# Side-chain changes in a nanobody designed against a DUF86 protein

The target is a DUF86 domain-containing protein from Bacillales, possibly a single domain of it, and the binder is a nanobody.

Target sequence: MARHTAKGKRFEGLIERADKALDNGYCIEASTIYYAILEERLISVLTKFGCTIDRWQKMHYCINKLKTLTATNSLARAAFDTSLLDTMDAWRDRRNEVIHDFAKMDIPYNDIEEWAKEGKSLLRQFNAAAMRLKKRIS

Starting nanobody: QVQLQESGGGLVQPGGSLRLSCAASGFSISGKWLRWYRQAPGEEREFVAFIVGKRDITNYADSVKGRFTISRDNGKNTLYLQMNSLKPEDTAVYFCVADIGDWDDSWGQGTQVTVSS

Folding the sequences together gives this model.
């Protein structure tokens, strides 16, 4: 679906680049891009609900803030499944292990590839939830 | 092309009322995610209220609940903030903010509200 803003077009291009990187076996590059986009989308959603997110605050904080918001705000609860958010946090938590163990050659490449593919799937799921949020309010 | 212009700020006594307006051009506010923020001198920007969707779902910061009302007039393409029972701590520059699509925010220039005896 075509994007209407410069920000939307930029993110569409980054996802395409990450998908190509993944298809060509550049799993760390792909996952780094998926991580960055997930973090920005989390911040964007939280900002819409009136949260203030400082630049130091990491994806873990943002995920937990959104989980708290789903407990207290019916619009957020309707849009975001806590199971998805928990899975995103587990994926985020593994990032440091995957990157560290890759540098030491302590992790099988298939595990890196599976982690990268999970990142792609989580980005698609989160974007779909965010799109459903906008549709539910229209 | 996209523009938000706040108005209605001014000097008011404690306990008074003020109505802020935010006129939008270059896009329709209908169904959009619209917010008011404020910034006091030396402070970071603070969320005040949002209104979203065709059913006008609203939410407010605790510090303004019961005193402020966010609303909009889609026919005039204008967002409002009705501020009642104003206190000196409500003194700030007030900004309207809209998601113009793709999670891309557009900000107004702000209007000053001063609550002083």
């Amino acid at each position: 679906m075509a994007r209407h803003t410069a920000k939307g077009k930029r993110f569409e291009g980054l996802i395409e680049r990450a998908d190509k990187a993944l298809d060509n076996g550049y799993c760390i590059e792909a996952s780094t891009i998926y991580y960055a986009i997930l973090e920005e989308r989390l911040i964007s959603v939280l900002t819409k609900f009136g949260c203030t997110i400082d630049r130091w605050q990491k994806m873990h904080y943002c995920i937990n803030k959104l989980k708290t918001l789903t407990a207290t705000n019916s619009l957020a609860r309707a849009a975001f499944d806590t199971s998805l958010l928990d899975t995103m946090d587990a994926w985020r938590d593994r990032r440091n292990e995957v990157i560290h163990d890759f540098a030491k050659m302590d992790i099988p490449y298939n595990d890196i590839e599976e982690w990268a593919k999970e990142g792609k799937s989580l980005l698609r799921q989160f974007n779909a939830a965010a799109m459903r949020l906008k549709k539910r309010i229209s | 092309q996209v523009q938000l212009q706040e108005s209605g700020g001014g000097l008011v006594q404690p306990g008074g009322s003020l109505r802020l307006s935010c006129a939008a051009s270059g896009f329709s506010i209908s169904g959009k995610w619209l917010r008011w923020y404020r910034q006091a001198p030396g402070e970071e920007r603070e969320f005040v209220a949002f209104i979203v969707g065709k059913r006008d779902i609203t939410n407010y910061a605790d510090s303004v609940k019961g005193r402020f009302t966010i609303s909009r007039d889609n026919g005039k393409n204008t967002l409002y903030l009705q501020m009642n029972s104003l206190k000196p701590e409500d003194t700030a520059v007030y900004f309207c903010v809209a998601d113009i699509g793709d999670w891309d925010d557009s900000w107004g220039q702000g209007t000053q509200v001063t609550v002083s005896s």

Both chains are numbered sequentially, without an antibody numbering scheme. In the starting complex, the binder's CDR1 and CDR2 meet a largely hydrophobic patch formed by target K48, F49, L75, L133 and I137. CDR3 reaches the target's N-terminal residues and the helical surfaces around R41 and K134. All structures and effects described here are computed predictions, and no binding was measured.

Each variant is built from and compared with the reference, the best design so far, initially the starting nanobody.

## 1. W33F

W33F, in CDR1, makes predicted affinity much lower. The tryptophan packs against target K48, F49, L133 and I137 and hydrogen-bonds to the K48 backbone. Phenylalanine is smaller and lacks that donor, which may matter in this background, but the variant has no reliable pose to examine.

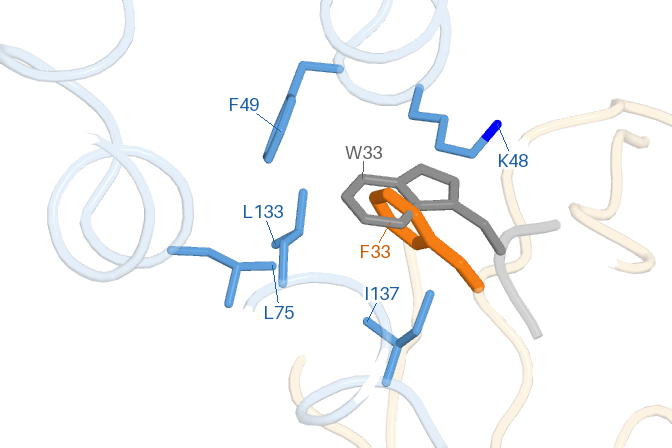
Binder W33F near target K48, F49, L133 and I137, with the old side chain gray, the new one orange and target residues blue. In every panel, a dashed line is a polar contact in that particular model; the text goes by what most predictions agree on, which may be fewer bonds.

## 2. F50W and D104Y

Predicted affinity decreases sharply with F50W in CDR2 and D104Y in CDR3. The original residues rest on target F49 and on T5 and K7, respectively. Either larger replacement could crowd its site, although the uncertain docking cannot show this.

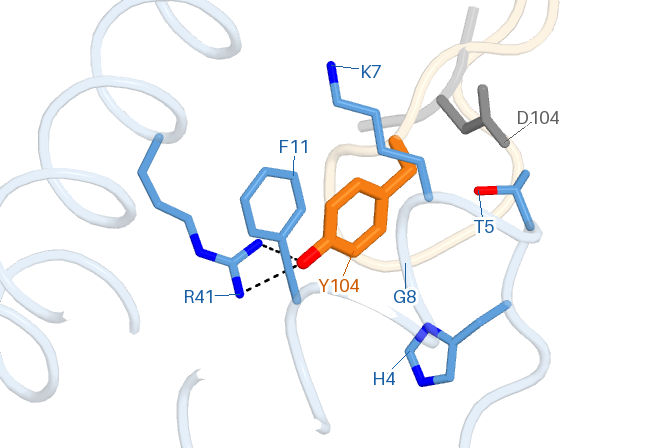
Binder D104Y beside target H4, T5, K7 and G8.

## 3. I57W and D104T

The pairing of I57W and D104T is far inferior by the score. CDR2's I57 touches target L75, while D104 places a negative charge near the target's basic N-terminus. The variant adds bulk at the first site and removes charge at the second. It docks ambiguously, and neither change can be singled out.

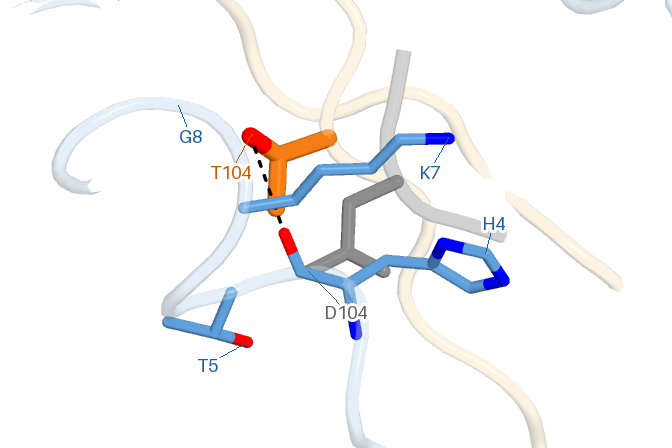
Binder D104T with target H4, T5, K7 and G8.

## 4. D104G

With D104G alone, predicted affinity is much lower, and no dependable complex emerges. Glycine removes the packing against target T5 and K7 and makes the loop more flexible. Aspartate probably contributes both shape and a charge that suits this region.

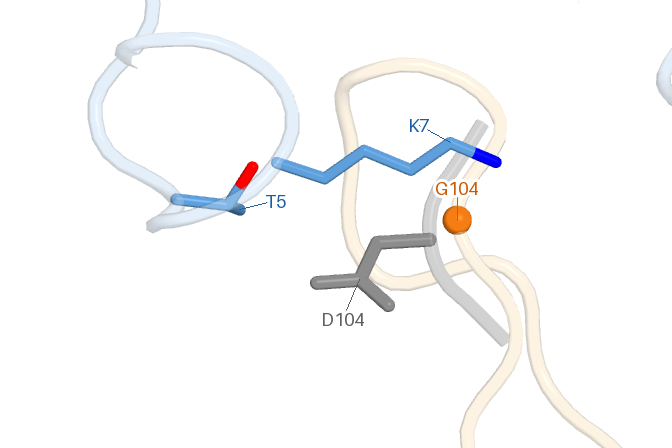
Binder D104G next to target T5 and K7.

## 5. V52A and W103Y

Combining V52A in CDR2 with W103Y in CDR3 causes a large decrease in predicted affinity. V52 contacts target I137, and W103 lies among R41, S44, V45, K48, A130 and K134. Both changes shrink the packing surface, a plausible cost, though the new arrangement remains unresolved.

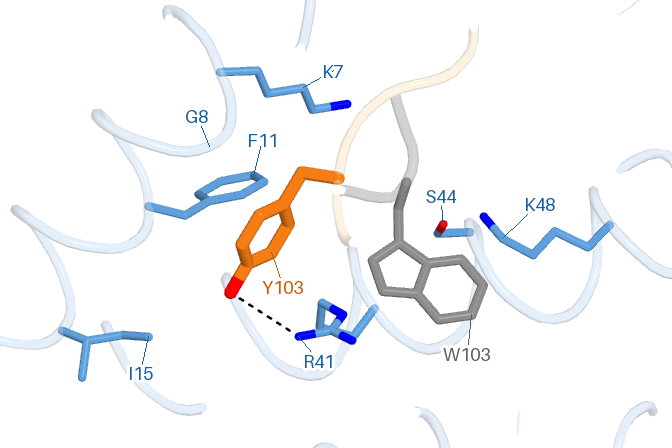
Binder W103Y among target K7, F11, R41, S44 and K48.

## 6. F50R and D102Y

For F50R with D102Y, predicted affinity is far lower. Binder F50 packs on target F49, and CDR3's D102 forms a salt bridge with R3 and hydrogen bonds to H4 and T5. Arginine would add positive charge near an already basic surface, and tyrosine cannot form the salt bridge. No trustworthy pose distinguishes these possibilities.

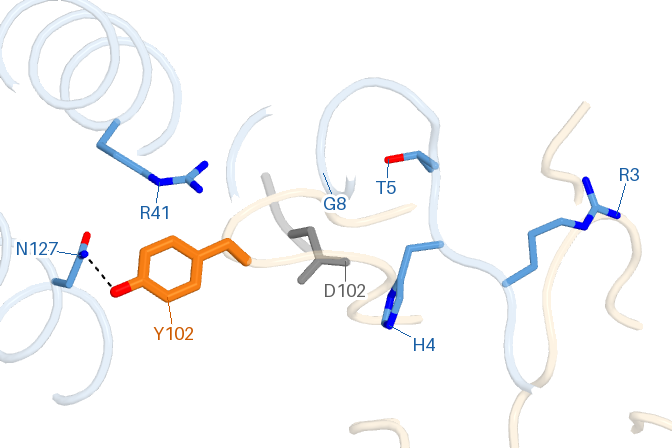
Binder D102Y near target R3, H4, T5 and R41.

## 7. D102E

Predicted affinity decreases with D102E, and the binder's placement becomes uncertain. Glutamate keeps the charge but carries it one methylene farther out, perhaps spoiling aspartate's bonds to target R3, H4 and T5. Charge alone appears insufficient here.

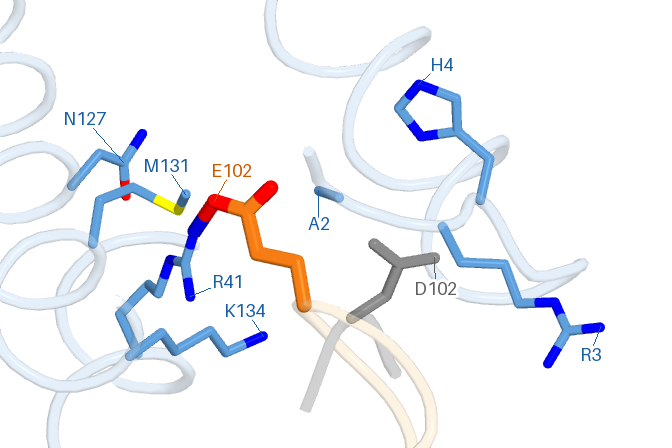
Binder D102E with target R3, H4, R41 and K134.

## 8. G101D and D104N

The CDR3 variant carrying G101D and D104N is inferior by the score. G101 only grazes target T5 and K134, but glycine may permit a turn that aspartate strains. Asparagine keeps the shape of D104 without its charge. Both explanations are tentative, since no clear binding mode is found.

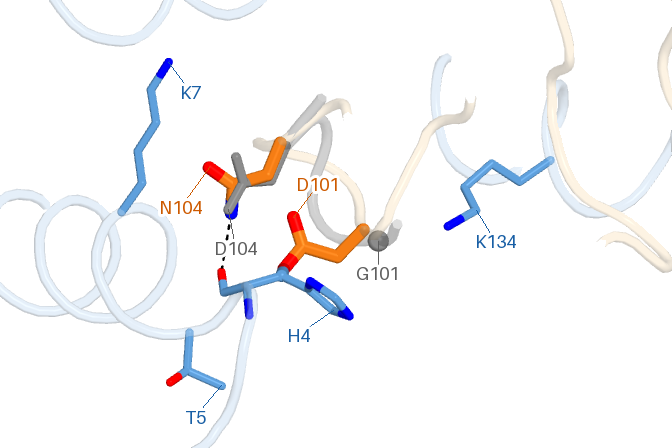
Binder D104N and G101D beside target H4, T5, K7 and K134.

## 9. R35W

R35W, in CDR1, gives much lower predicted affinity. The arginine packs against target K48 despite their like charges. Tryptophan removes that repulsion, yet the model no longer settles on a pose. The rigid ring may fit poorly where a flexible chain can adapt.

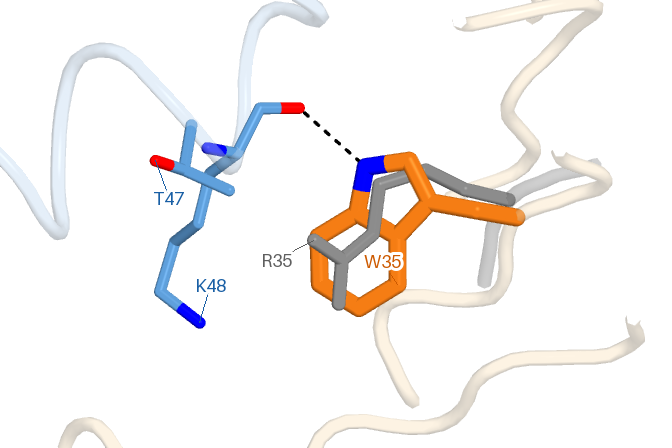
Binder R35W next to target T47 and K48.

## 10. K32S and D102L

Predicted affinity increases greatly with K32S in CDR1 and D102L. Binder K32 has no stable target contact, and serine merely brushes K134 and I137. Position 102 switches surfaces, leaving the target's N-terminus to pack against A130, M131 and the K134 side chain.

Binder W103 also gains target F11, F126 and N127, while the D99–K48 salt bridge and the K54–I137 backbone bond are lost. Hydrophobic burial of CDR3 probably outweighs these losses, though removing a lysine near target K134 may also help. This variant becomes the reference.

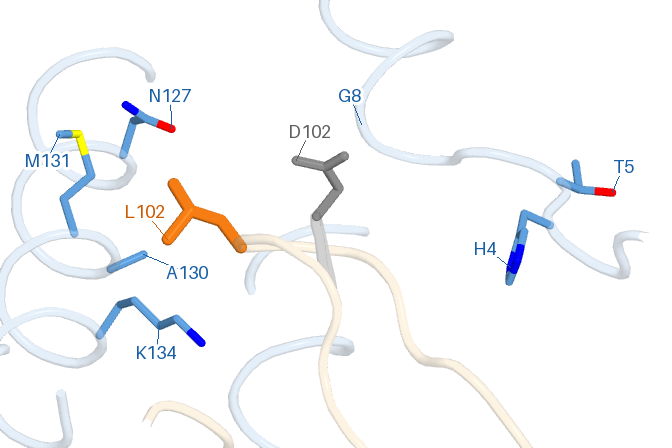
Binder D102L with target H4, T5, A130, M131 and K134.

## 11. D99I and L102S

Together, the CDR3 changes D99I and L102S make predicted affinity far lower. Isoleucine cannot keep the salt bridge to target K134, and serine offers little nonpolar surface to A130 and M131. Either loss could explain why a convincing complex no longer forms.

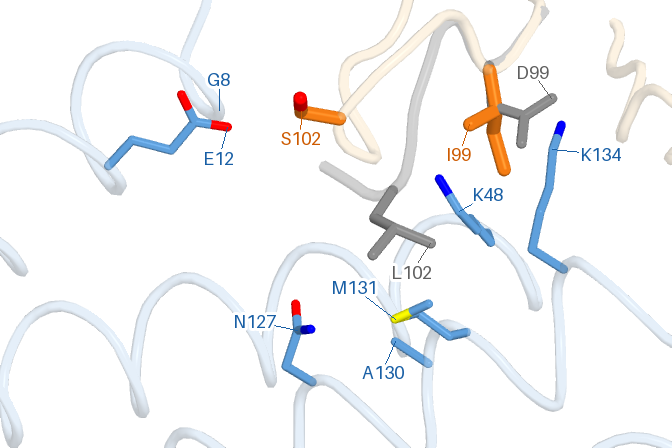
Binder L102S and D99I, laid onto the earlier design's pose, near target K48, A130, M131 and K134.

## 12. L102E

L102E is far inferior by the score. Glutamate forms a salt bridge with target R41 and still touches M131, but leaves A130 and K134. Neighboring binder W103 gains I37 while losing F126, N127 and A130. This single change suggests that leucine helps seat the loop, and that a new ion pair cannot replace its packing.

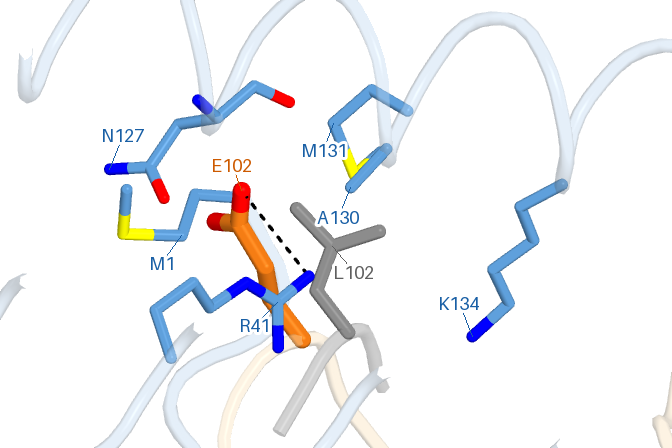
Binder L102E among target R41, A130, M131 and K134.

## 13. I57Y

Predicted affinity is higher with I57Y. Tyrosine keeps the contact with target L75 and adds a hydrogen bond to N73, so its ring and hydroxyl seem suited to this edge of the site. Elsewhere, binder D99 regains its salt bridge to K48 as D105 loses one, and the L102 backbone bonds to K48. The gain may therefore be partly indirect. Y57 is carried into the new reference.

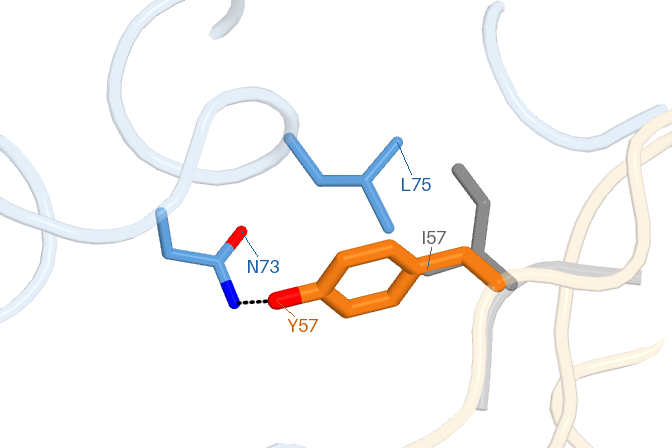
Binder I57Y beside target N73 and L75.

## 14. Y57Q and I100Y

With Y57Q and the CDR3 change I100Y, predicted affinity is essentially unchanged. Glutamine retains target L75 but loses the N73 bond, while tyrosine rests on H4 as isoleucine did. The binder also loses two bonds to K134 and gains one to S44. Both positions may be tolerant, or the changes may offset each other. The reference stands.

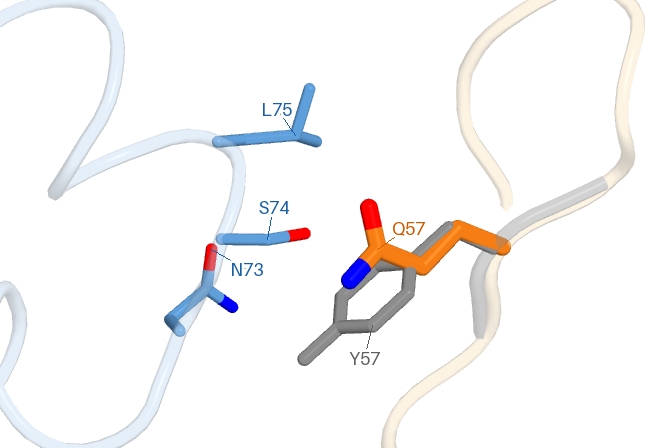
Binder Y57Q near target N73, S74 and L75.

## 15. V52A

On its own, V52A decreases predicted affinity. Alanine still touches target I137, presumably with less surface. Farther away, binder V2 and I100 lose H4, L102 loses its backbone bond to K48, and R35 approaches that like-charged lysine. These shifts suggest a less favorable seating of the whole binder.

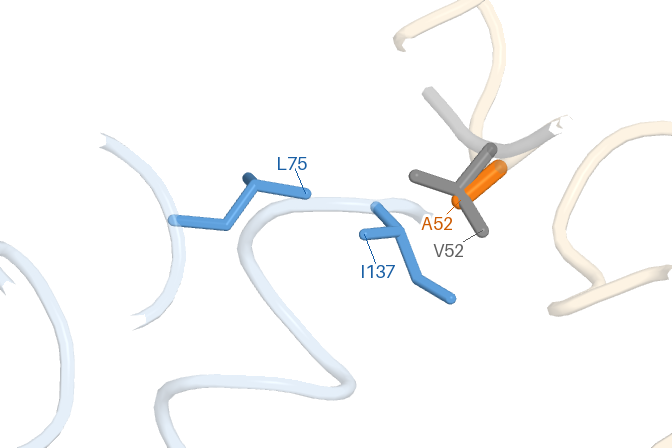
Binder V52A with target L75 and I137.

## 16. W33E and W103E

Predicted affinity is much lower for W33E with W103E. Binder W33 covers the patch around target F49, and W103 fills a pocket lined by G8, F11, R41, S44, F126, N127 and A130. No credible pose remains. Despite nearby basic residues, glutamates are probably poor substitutes for rings on these surfaces.

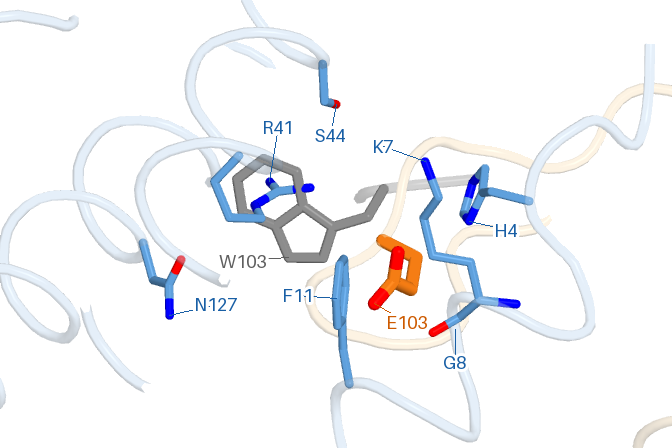
Binder W103E among target K7, G8, F11, R41 and N127.

## 17. W33F and V52A

When W33F and V52A are combined, predicted affinity increases. Phenylalanine gives up the hydrogen bond to target K48 but keeps all four packing partners and adds K134. Alanine now only skims L75. Binder R35 takes over from Y37 in bonding to the T47 backbone, and W103 trades its N127 bond for a backbone bond to S44.

Each change was unfavorable alone, although W33F was tested in the starting design. Two smaller neighbors may let this face settle together in a way that V52A alone does not allow. Both enter the reference.

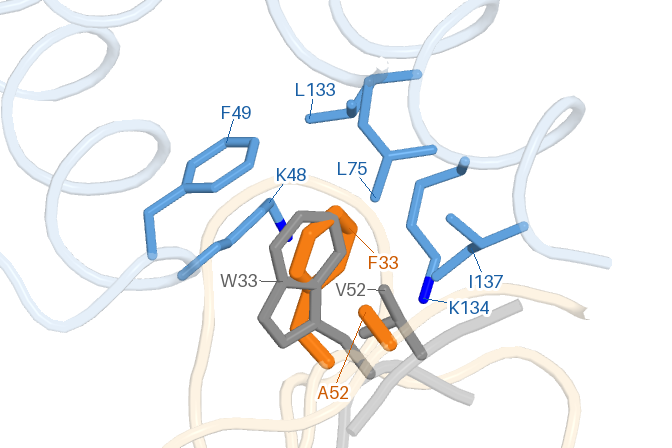
Binder W33F and V52A against target K48, F49, L75, L133, K134 and I137.

## 18. G31L and S32L

The CDR1 changes G31L and S32L produce a large decrease in predicted affinity. The G31 backbone hydrogen-bonds to target K134, whereas L31 packs on S138, and L32 makes only slight contact with I137. Binder F33 and D99 also lose their packing and salt bridge with K134, and R35 loses its T47 bond. The added bulk probably displaces the loop.

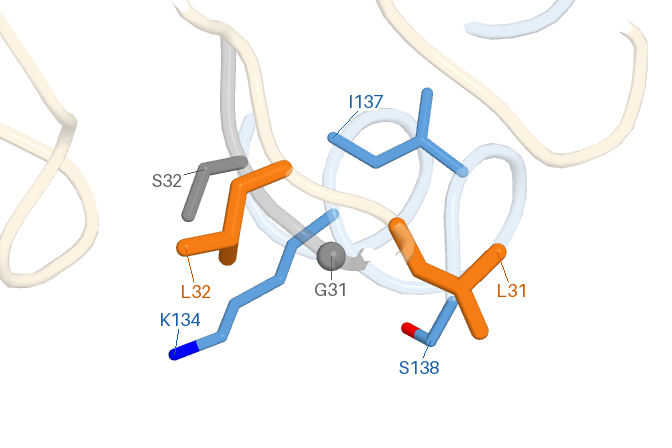
Binder G31L and S32L near target K134, I137 and S138.

## What the predictions favor

The best design is variant 17, carrying K32S, W33F, V52A, I57Y and D102L. Its modelled interface is confident, and its predicted affinity is much higher than that of the starting nanobody.

Final sequence: QVQLQESGGGLVQPGGSLRLSCAASGFSISGSFLRWYRQAPGEEREFVAFIAGKRDYTNYADSVKGRFTISRDNGKNTLYLQMNSLKPEDTAVYFCVADIGLWDDSWGQGTQVTVSS

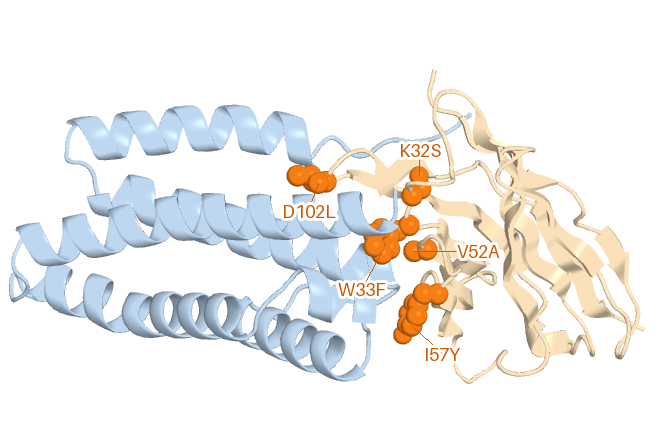
The final complex, with the target pale blue, the binder pale orange and the side chains that differ from the start shown as orange spheres.

The predictions favor two hydrophobic anchors. One is binder L102 on target A130 and M131, beside W103 in the pocket around F11 and F126. The other is an aromatic residue at binder position 33 on the F49, L133 and I137 patch, where phenylalanine is favored in combination with A52. Binder F50 and Y57 extend this face across F49 and L75.

Around the anchors, the basic target appears to suit selectively placed aspartates: binder D99 pairs with K48 and K134, and D104 hydrogen-bonds along T5 to G8. Flexible R35 and small residues at 31 and 32 complete the fit. The predictions disfavor glutamate at the anchors, glycine at 104, tryptophan at 35 and paired bulky residues at 31 and 32.